Interviewer: What surface does the binder cover on this target, a DUF2255 family protein from a Chloroflexota bacterium?

Designer: A patch of strands, loops and short helices, mixing aromatic and aliphatic side chains with charged ones. The binder, a 71-residue minibinder, meets it mainly through its first and fourth helices. All structures and binding effects here are computed predictions, not measurements.

Interviewer: The target sequence is: MARETTLQRLRSSREVNITVKGRRSGRDISLPVWFVLDEGRSSLWLLPIRGSRSPWFRNLEADPQVRLEVGGESLSARASVQRDPAVVQDIVERFKARYTAREFERYYSGVDVAIEVPLSHGG

The starting binder, our first reference, is: SYIEEVIDKLIKFIKSKNFKSAKKYIKKVLKKGISDEKKKRLKKILKMLEMEEVDEETIEQVFNIIQLLDQ

A model of the two together, with the target as the first chain:
């Protein structure tokens, strides 16, 4: 199934390409981002590197439709924003476990939001 | 390691908005024996920094690409 192939690609990749709609231009804005896979929820988690001040987060906040691309596979979903500090901190700890605390702290600051992107349940 | 040195210098140049030095440094690194994947990432950063306007959205994209060198 296409969803199963996408999940397999995500498991073997350390980044995913995301596309969001630019809130001012209306054009597609694409960039690679780190992520953490949450297989129990059939979703992935994203953290903007400057939290809610990050440009791509502001675009997603205005239009939460996001396209994910990994290894030639593509999936579109409606992202949800999590602002609960306990949830955000949990996702930060998952990022540090995957990418190490040192590398995480090299890039991330002011992280006050986490974004969940559903991958749809397989069947 | 060499790639960690490259990452640290690029972050410093980009944070200080010293894009001229960032581009010059990337051109030097591209002459080294680094993996094809890392060269691809650095070439993308170089192209983005050559754009007519380097705005905050571009700077964010550059930082995200620099993260990919951390593999």
């Amino acid at each position: 199934m296409a969803r199963e192939t996408t999940l397999q690609r995500l498991r073997s990749s350390r980044e995913v390409n995301i596309t969001v709609k630019g809130r001012r231009s209306g054009r597609d804005i694409s960039l690679p981002v780190w992520f953490v896979l949450d297989e129990g929820r059939s979703s992935l988690w994203l953290l903007p590197i400057r939290g809610s001040r990050s440009p791509w987060f502001r675009n997603l906040e205005a239009d939460p439709q996001v396209r994910l691309e990994v290894g030639g596979e593509s999936l579109s979903a409606r992202a949800s924003v999590q602002r609960d500090p306990a949830v955000v901190q949990d996702i930060v700890e998952r990022f540090k476990a995957r990418y190490t605390a040192r590398e995480f702290e090299r890039y991330y600051s002011g992280v006050d939001v986490a974004i969940e992107v559903p991958l749809s349940h397989g069947g | 390691s060499y790639i960690e040195e490259v990452i640290d210098k690029l972050i410093k140049f980009i944070k200080s908005k010293n894009f001229k030095s960032a581009k010059k440094y990337i051109k030097k690194v591209l002459k080294k024996g680094i993996s094809d994947e890392k060269k691809k990432r650095l070439k993308k950063i170089l192209k983005m920094l050559e754009m007519e306007e380097v705005d905050e959205e571009t700077i964010e994209q550059v930082f995200n690409i620099i993260q990919l060198l951390d593999q």

In the fourth helix, binder Glu60 lies against target Ser54, Pro55 and Trp56, hydrogen bonding to Ser54 and the Trp56 backbone. Does changing Glu60 to Ala weaken predicted binding?

Designer: Yes, greatly, and no reliable bound structure emerges. Alanine's side chain cannot hydrogen bond, so a polar anchor is probably lost.

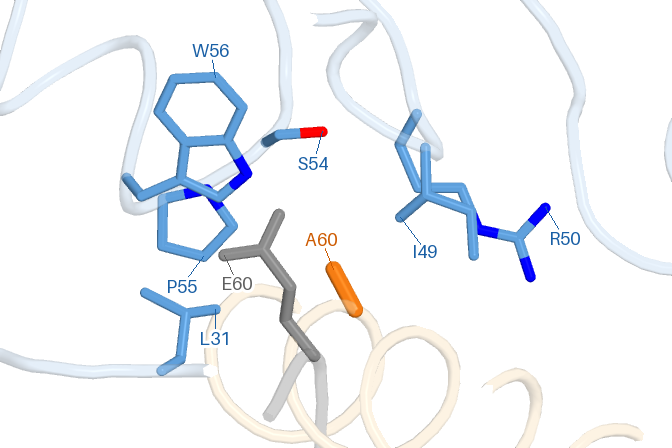
Glu60 to Ala near target Ser54, Pro55 and Trp56, with the old side chain gray, the new one orange and target residues blue. These views use one predicted model apiece and draw its polar contacts as dashes; the text counts only contacts that most of the models share.

Interviewer: Binder Gln67 touches target Trp34 and Tyr107 and hydrogen bonds to Tyr108. Does predicted binding survive Gln67 to Leu intact?

Designer: No, it weakens. Leucine keeps only Tyr107, perhaps because its shorter, branched chain cannot reach the other rings.

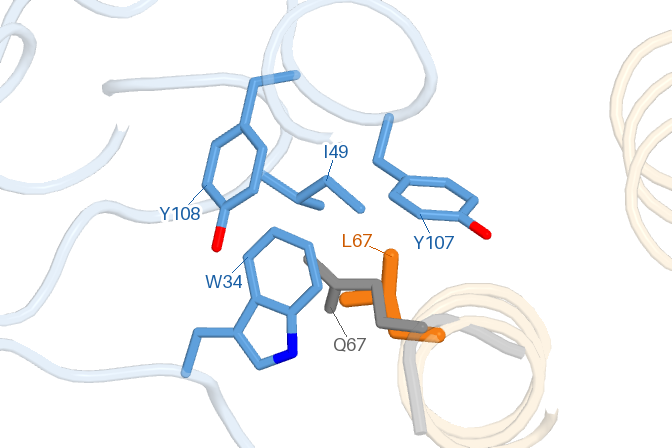
Gln67 to Leu beside target Trp34, Tyr107 and Tyr108.

Interviewer: Binder Asn64 rests on target Leu31 and hydrogen bonds to the Pro32 backbone. Does Asn64 to His sacrifice predicted strength?

Designer: No, strength improves, and this variant becomes the reference. Histidine keeps the hydrogen bond while touching target Leu31, Pro32 and Val33, so its ring probably covers the strand better. Binder Glu60 loses target Ser54, suggesting that contact is dispensable.

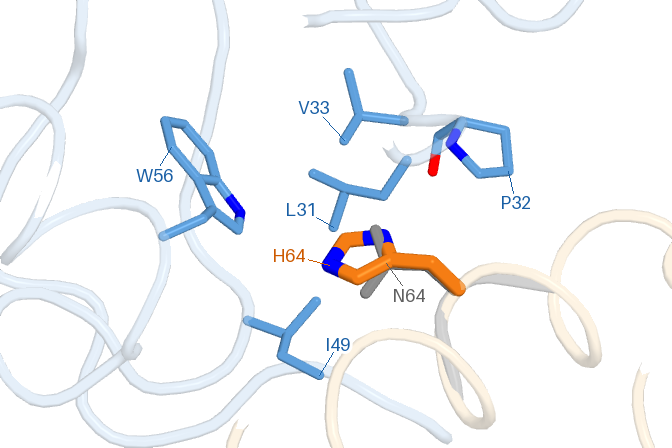
Asn64 to His beside target Leu31, Pro32 and Val33.

Interviewer: Binder Glu60 still meets target Pro55 and Trp56, and binder Phe63 touches target Ile49. Is Glu60 to Lys with Phe63 to Met predicted to be favorable?

Designer: No, highly unfavorable, with no trustworthy placement of the binder. Lysine cannot accept a backbone hydrogen bond, a plausible cause, though the changes aren't separated.

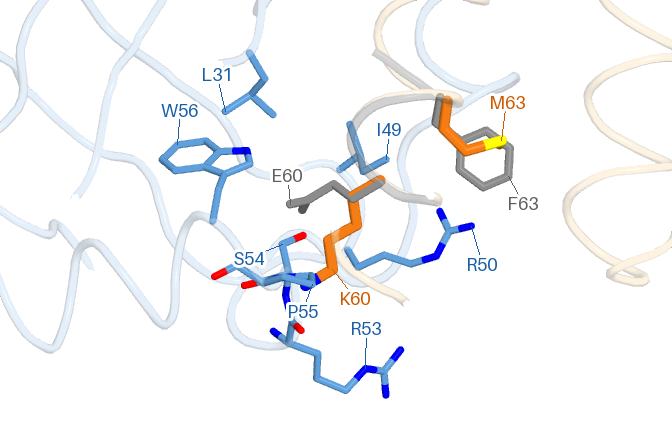
Glu60 to Lys and Phe63 to Met, laid onto the earlier design's pose, near target Ile49, Pro55 and Trp56.

Interviewer: Binder Ile65 grazes target Pro32. Binder Asp70 touches target Glu103, forms a salt bridge with Arg106, and hydrogen bonds to Tyr107 and, through backbone, Arg14. Do Ile65 to Met and Asp70 to Tyr weaken predicted binding?

Designer: Yes. Methionine settles against target Pro32, but tyrosine keeps only Glu103. Losing the acid's polar contacts may be the cost, though either change could contribute.

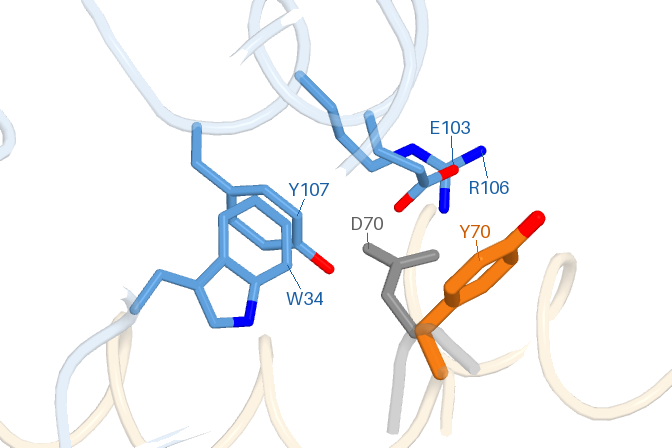
Asp70 to Tyr beside target Glu103, Arg106 and Tyr107.

Interviewer: Binder Glu57 touches target Pro55 and hydrogen bonds to Asn59. Does predicted binding survive Glu57 to Arg intact?

Designer: No, it weakens. Arginine keeps Pro55 but loses Asn59, which may need a hydrogen bond acceptor here.

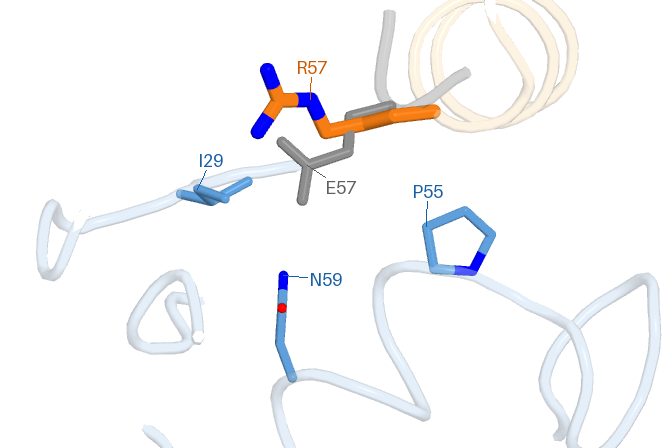
Glu57 to Arg near target Pro55 and Asn59.

Interviewer: In the first helix, binder Glu4 only brushes target Arg102 and Arg106. Does Glu4 to Gly sacrifice predicted strength?

Designer: No, strength is about the same, so the reference stays. Glycine just grazes Arg106; this position seems peripheral.

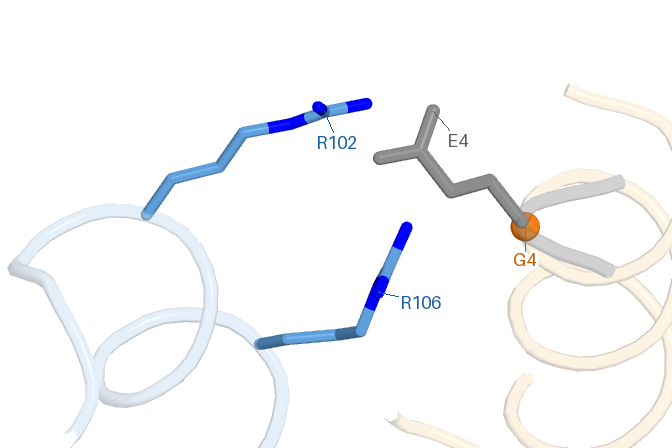
Glu4 to Gly near target Arg102 and Arg106.

Interviewer: Back to binder Glu60, against target Pro55 and bonded to the Trp56 backbone. Is Glu60 to Leu favorable in the predictions?

Designer: No, very unfavorable, again without a dependable bound structure. Nonpolar bulk apparently cannot replace the carboxylate.

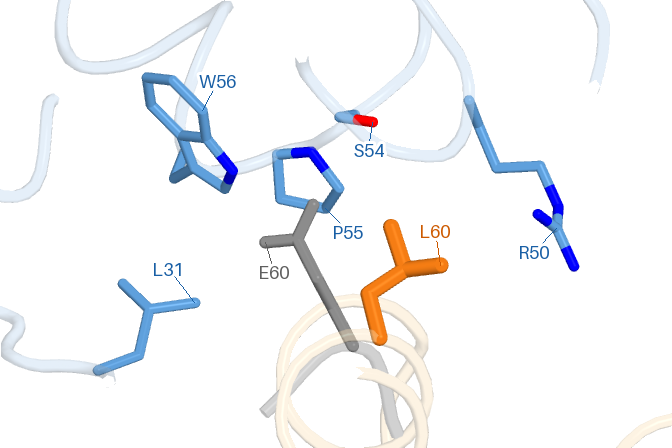
Glu60 to Leu near target Pro55 and Trp56.

Interviewer: Binder Ile11 lies against target Arg106 and Tyr107. Does Ile11 to Val make a weaker predicted binder?

Designer: No, binding is essentially unchanged, and the reference stays. Valine touches both residues, so the smaller hydrophobic side chain seems sufficient.

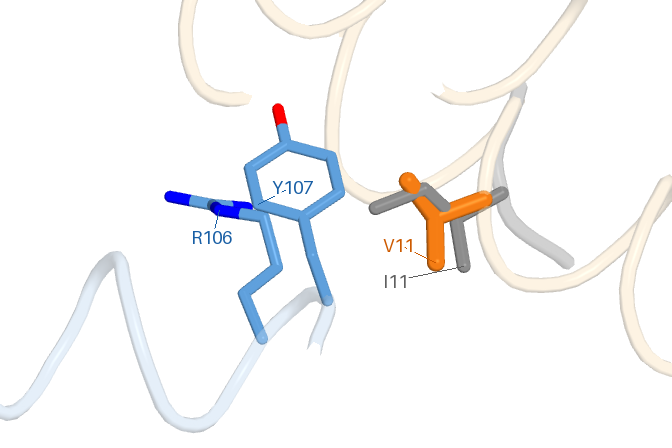
Ile11 to Val beside target Arg106 and Tyr107.

Interviewer: Binder Glu57 meets target Pro55 and Asn59. Does predicted binding survive Glu57 to Asp?

Designer: Yes, about intact, without displacing the reference. Aspartate trades target Pro55 for Ile29 but keeps the Asn59 hydrogen bond, probably the more important contact.

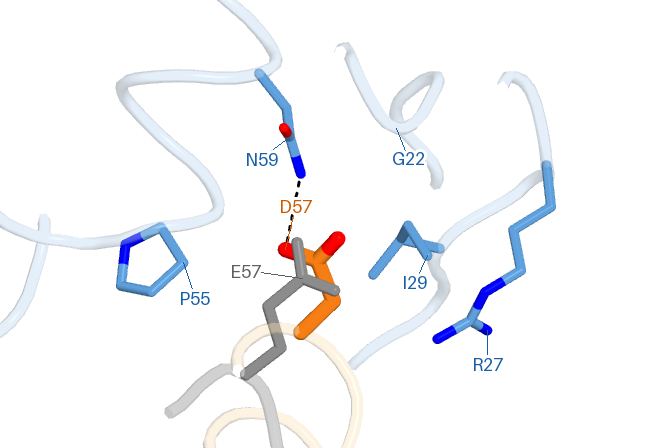
Glu57 to Asp near target Ile29, Pro55 and Asn59.

Interviewer: Binder Ile7 touches target Arg106, Asp70's salt bridge partner. Do Ile7 to Trp and Asp70 to Gln sacrifice predicted strength?

Designer: Yes, a great deal. Tryptophan touches target Glu103, Arg106 and Tyr107, hydrogen bonding to the last, while glutamine keeps only Glu103. The lost charge could be responsible, or the bulky ring could be disturbing the fit.

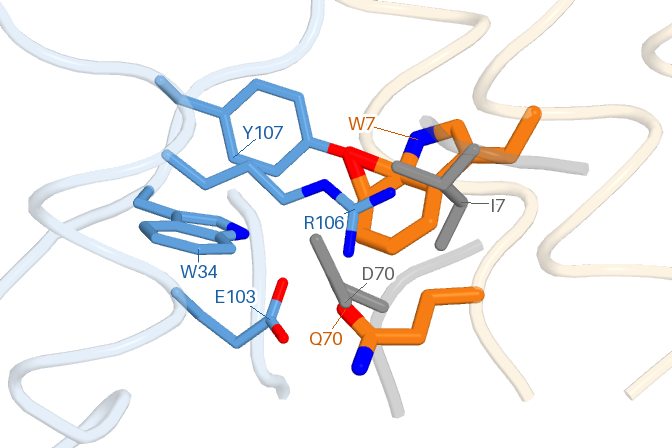
Ile7 to Trp and Asp70 to Gln beside target Glu103, Arg106 and Tyr107.

Interviewer: Binder Lys15 skims target Arg50 and Arg106, and binder Gln67 now touches target Trp34 and Tyr107. Is Lys15 to Arg with Gln67 to Met predicted to be favorable?

Designer: Yes, and both enter the reference. Arginine hydrogen bonds to the target's Arg106 backbone, and methionine touches Trp34, Ile49, Tyr107 and Tyr108. Its flexible, unbranched chain may fit where leucine's didn't, but neither change can take sole credit.

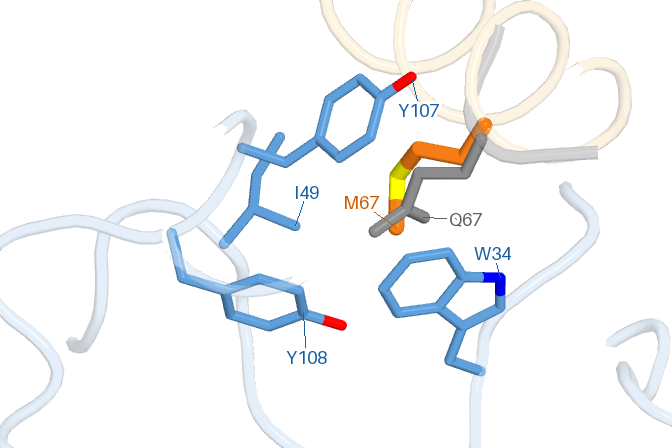
Gln67 to Met among target Trp34, Ile49, Tyr107 and Tyr108.

Interviewer: Binder Glu60 now touches target Leu31 as well as Pro55 and Trp56. Does Glu60 to Ile weaken predicted binding?

Designer: Yes, severely. Isoleucine sits against target Arg50, Arg53, Ser54 and Pro55, without the Trp56 backbone bond. Every replacement so far lacks a side chain able to accept that bond, which likely explains the pattern.

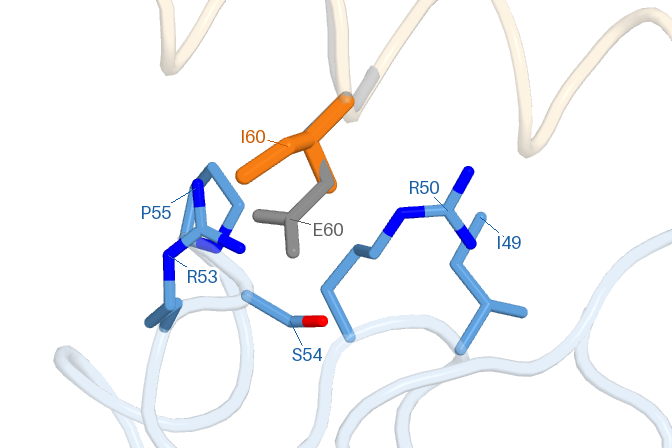
Glu60 to Ile, with the old binder laid onto the new pose, near target Arg50, Arg53, Ser54 and Pro55.

Interviewer: Binder Asp8 forms a salt bridge with target Arg106, and binder Ile66 touches target Tyr107. Does predicted binding survive Asp8 to Glu with Ile66 to Val?

Designer: Yes, roughly intact; the reference stays. Neither new residue holds a lasting target contact, but binder Ile7 and Phe63 now reach Tyr107, possibly compensating.

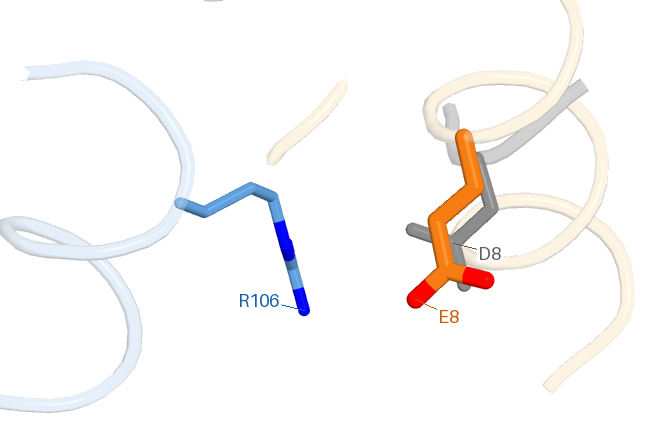
Asp8 to Glu near target Arg106.

Interviewer: Starting again from binder Ile66 against target Tyr107, does Ile66 to Arg sacrifice predicted strength?

Designer: Yes, heavily. Arginine still touches Tyr107, but binder Met67 loses target Ile49, and binder Asp70 stops nestling against Glu103 and Tyr107. Since the variant with valine was tolerated, a long, charged side chain probably unsettles its neighbors.

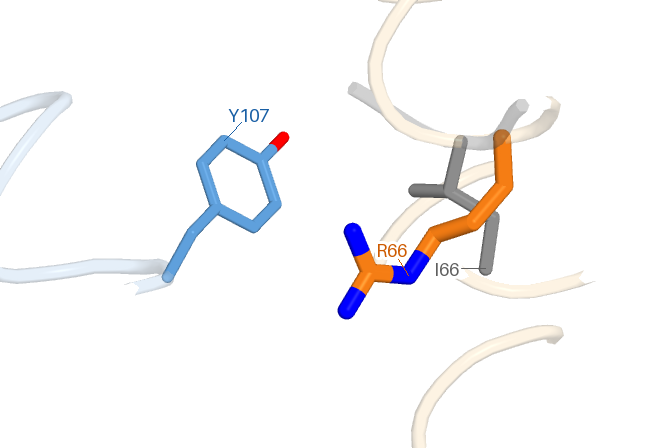
Ile66 to Arg beside target Tyr107.

Interviewer: Binder Phe63 makes only glancing contact with target Ile49 here. Is Phe63 to Trp a favorable change in the model?

Designer: It's neutral, and isn't kept. Tryptophan rests on target Ile49 and Tyr107; the contacts don't explain why that brings no gain.

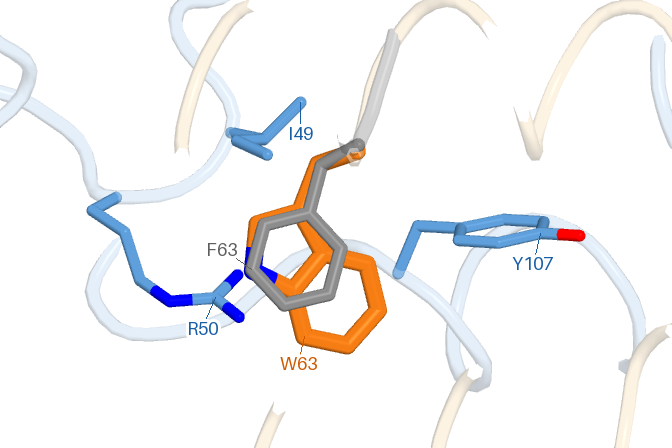
Phe63 to Trp near target Ile49 and Tyr107.

Interviewer: Binder Asp70 pairs with target Arg106 and hydrogen bonds to Tyr107, close to the like-charged Glu103. Does Asp70 to Glu weaken predicted binding?

Designer: No, it strengthens it, giving a new reference. Glutamate keeps those interactions and also touches target Trp34. The extra methylene probably adds reach while preserving the charge that tyrosine and glutamine lacked.

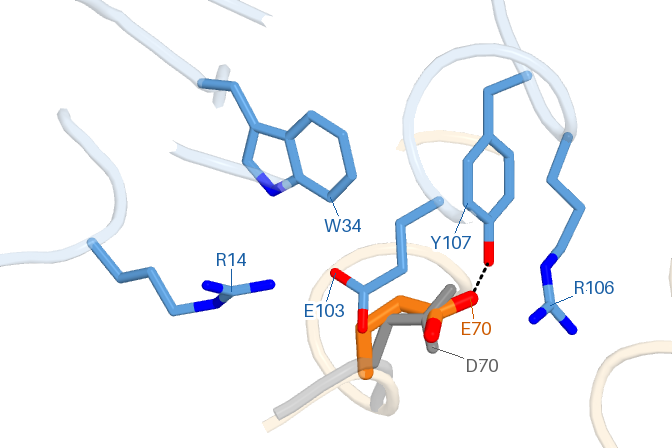
Asp70 to Glu beside target Trp34, Glu103, Arg106 and Tyr107.

Interviewer: Binder Glu56 touches target Pro55. Binder His64 covers target Leu31, Pro32, Val33 and Ile49, with its bond to the Pro32 backbone. Does predicted binding survive Glu56 to Trp with His64 to Ile?

Designer: No, it weakens sharply. Tryptophan touches target Arg50 and Pro55, while isoleucine keeps only Leu31 and Ile49. Losing the bond that asparagine and histidine both make is a likely cause, though tryptophan may share the blame.

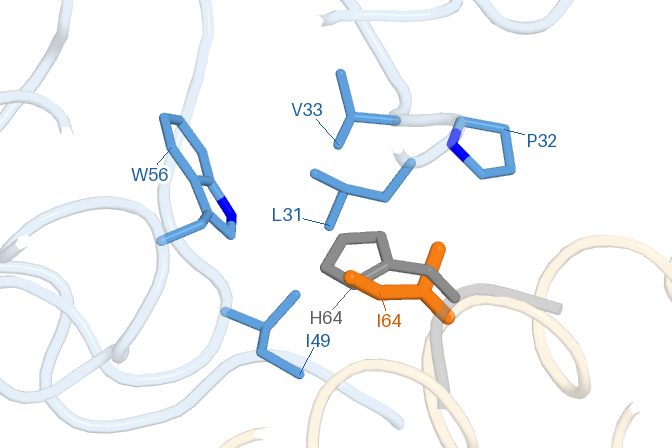
His64 to Ile beside target Leu31, Pro32, Val33 and Ile49.

Interviewer: Binder Glu56 and Glu57 both touch target Pro55, and Glu57 bonds to Asn59. Do Glu56 to Asp and Glu57 to Gln sacrifice predicted strength?

Designer: No, strength is roughly preserved, and the reference stays. Aspartate only skims target Arg50 and Pro55; glutamine touches Ile29 and keeps the Asn59 bond. Position 57 therefore seems to need an acceptor more than a charge.

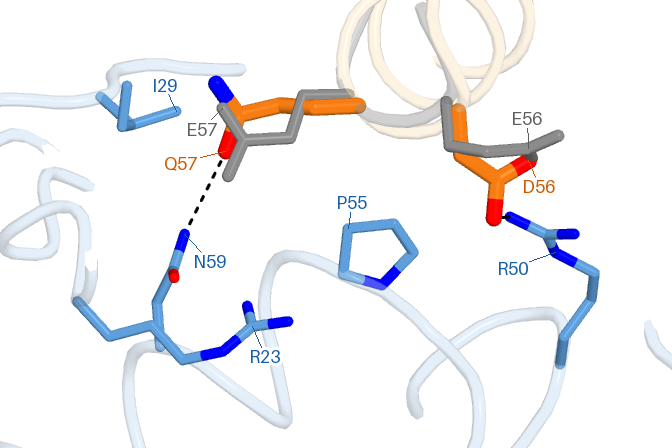
Glu56 to Asp and Glu57 to Gln near target Ile29, Arg50, Pro55 and Asn59.

Interviewer: Which design is best overall?

Designer: The one carrying Lys15 to Arg, Asn64 to His, Gln67 to Met and Asp70 to Glu. It is predicted to bind far better than the start, with a confidently modeled interface.

Its sequence is: SYIEEVIDKLIKFIRSKNFKSAKKYIKKVLKKGISDEKKKRLKKILKMLEMEEVDEETIEQVFHIIMLLEQ

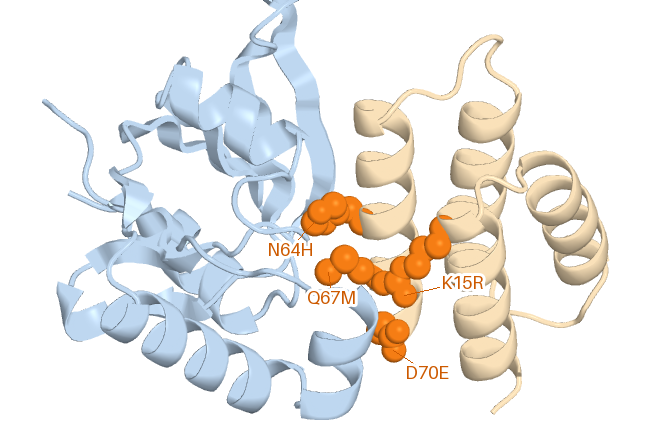
The whole final complex, target pale blue and binder pale orange, with side chains that differ from the start as orange spheres.

Interviewer: What does this target want from a binder?

Designer: The predictions favor a fourth helix combining hydrogen bonds with close packing. They favor binder Glu60 at the target's Trp56 backbone, His64 along the strand at Pro32, and Glu70 meeting target Arg106 and Tyr107. Binder position 57 suits an acceptor for target Asn59. Binder Met67, among target Trp34, Ile49, Tyr107 and Tyr108, is favored together with binder Arg15 at the Arg106 backbone. Modest hydrophobic side chains suit binder positions 11 and 66, while 4 and 63 show some latitude.

On the binder, the predictions disfavor nonpolar replacements for Glu60, leucine at 67, and arginine at 57 or 66. Less certainly, because those changes came in pairs, they argue against lysine at 60, removing the acid at 70 or giving up the hydrogen bond at 64.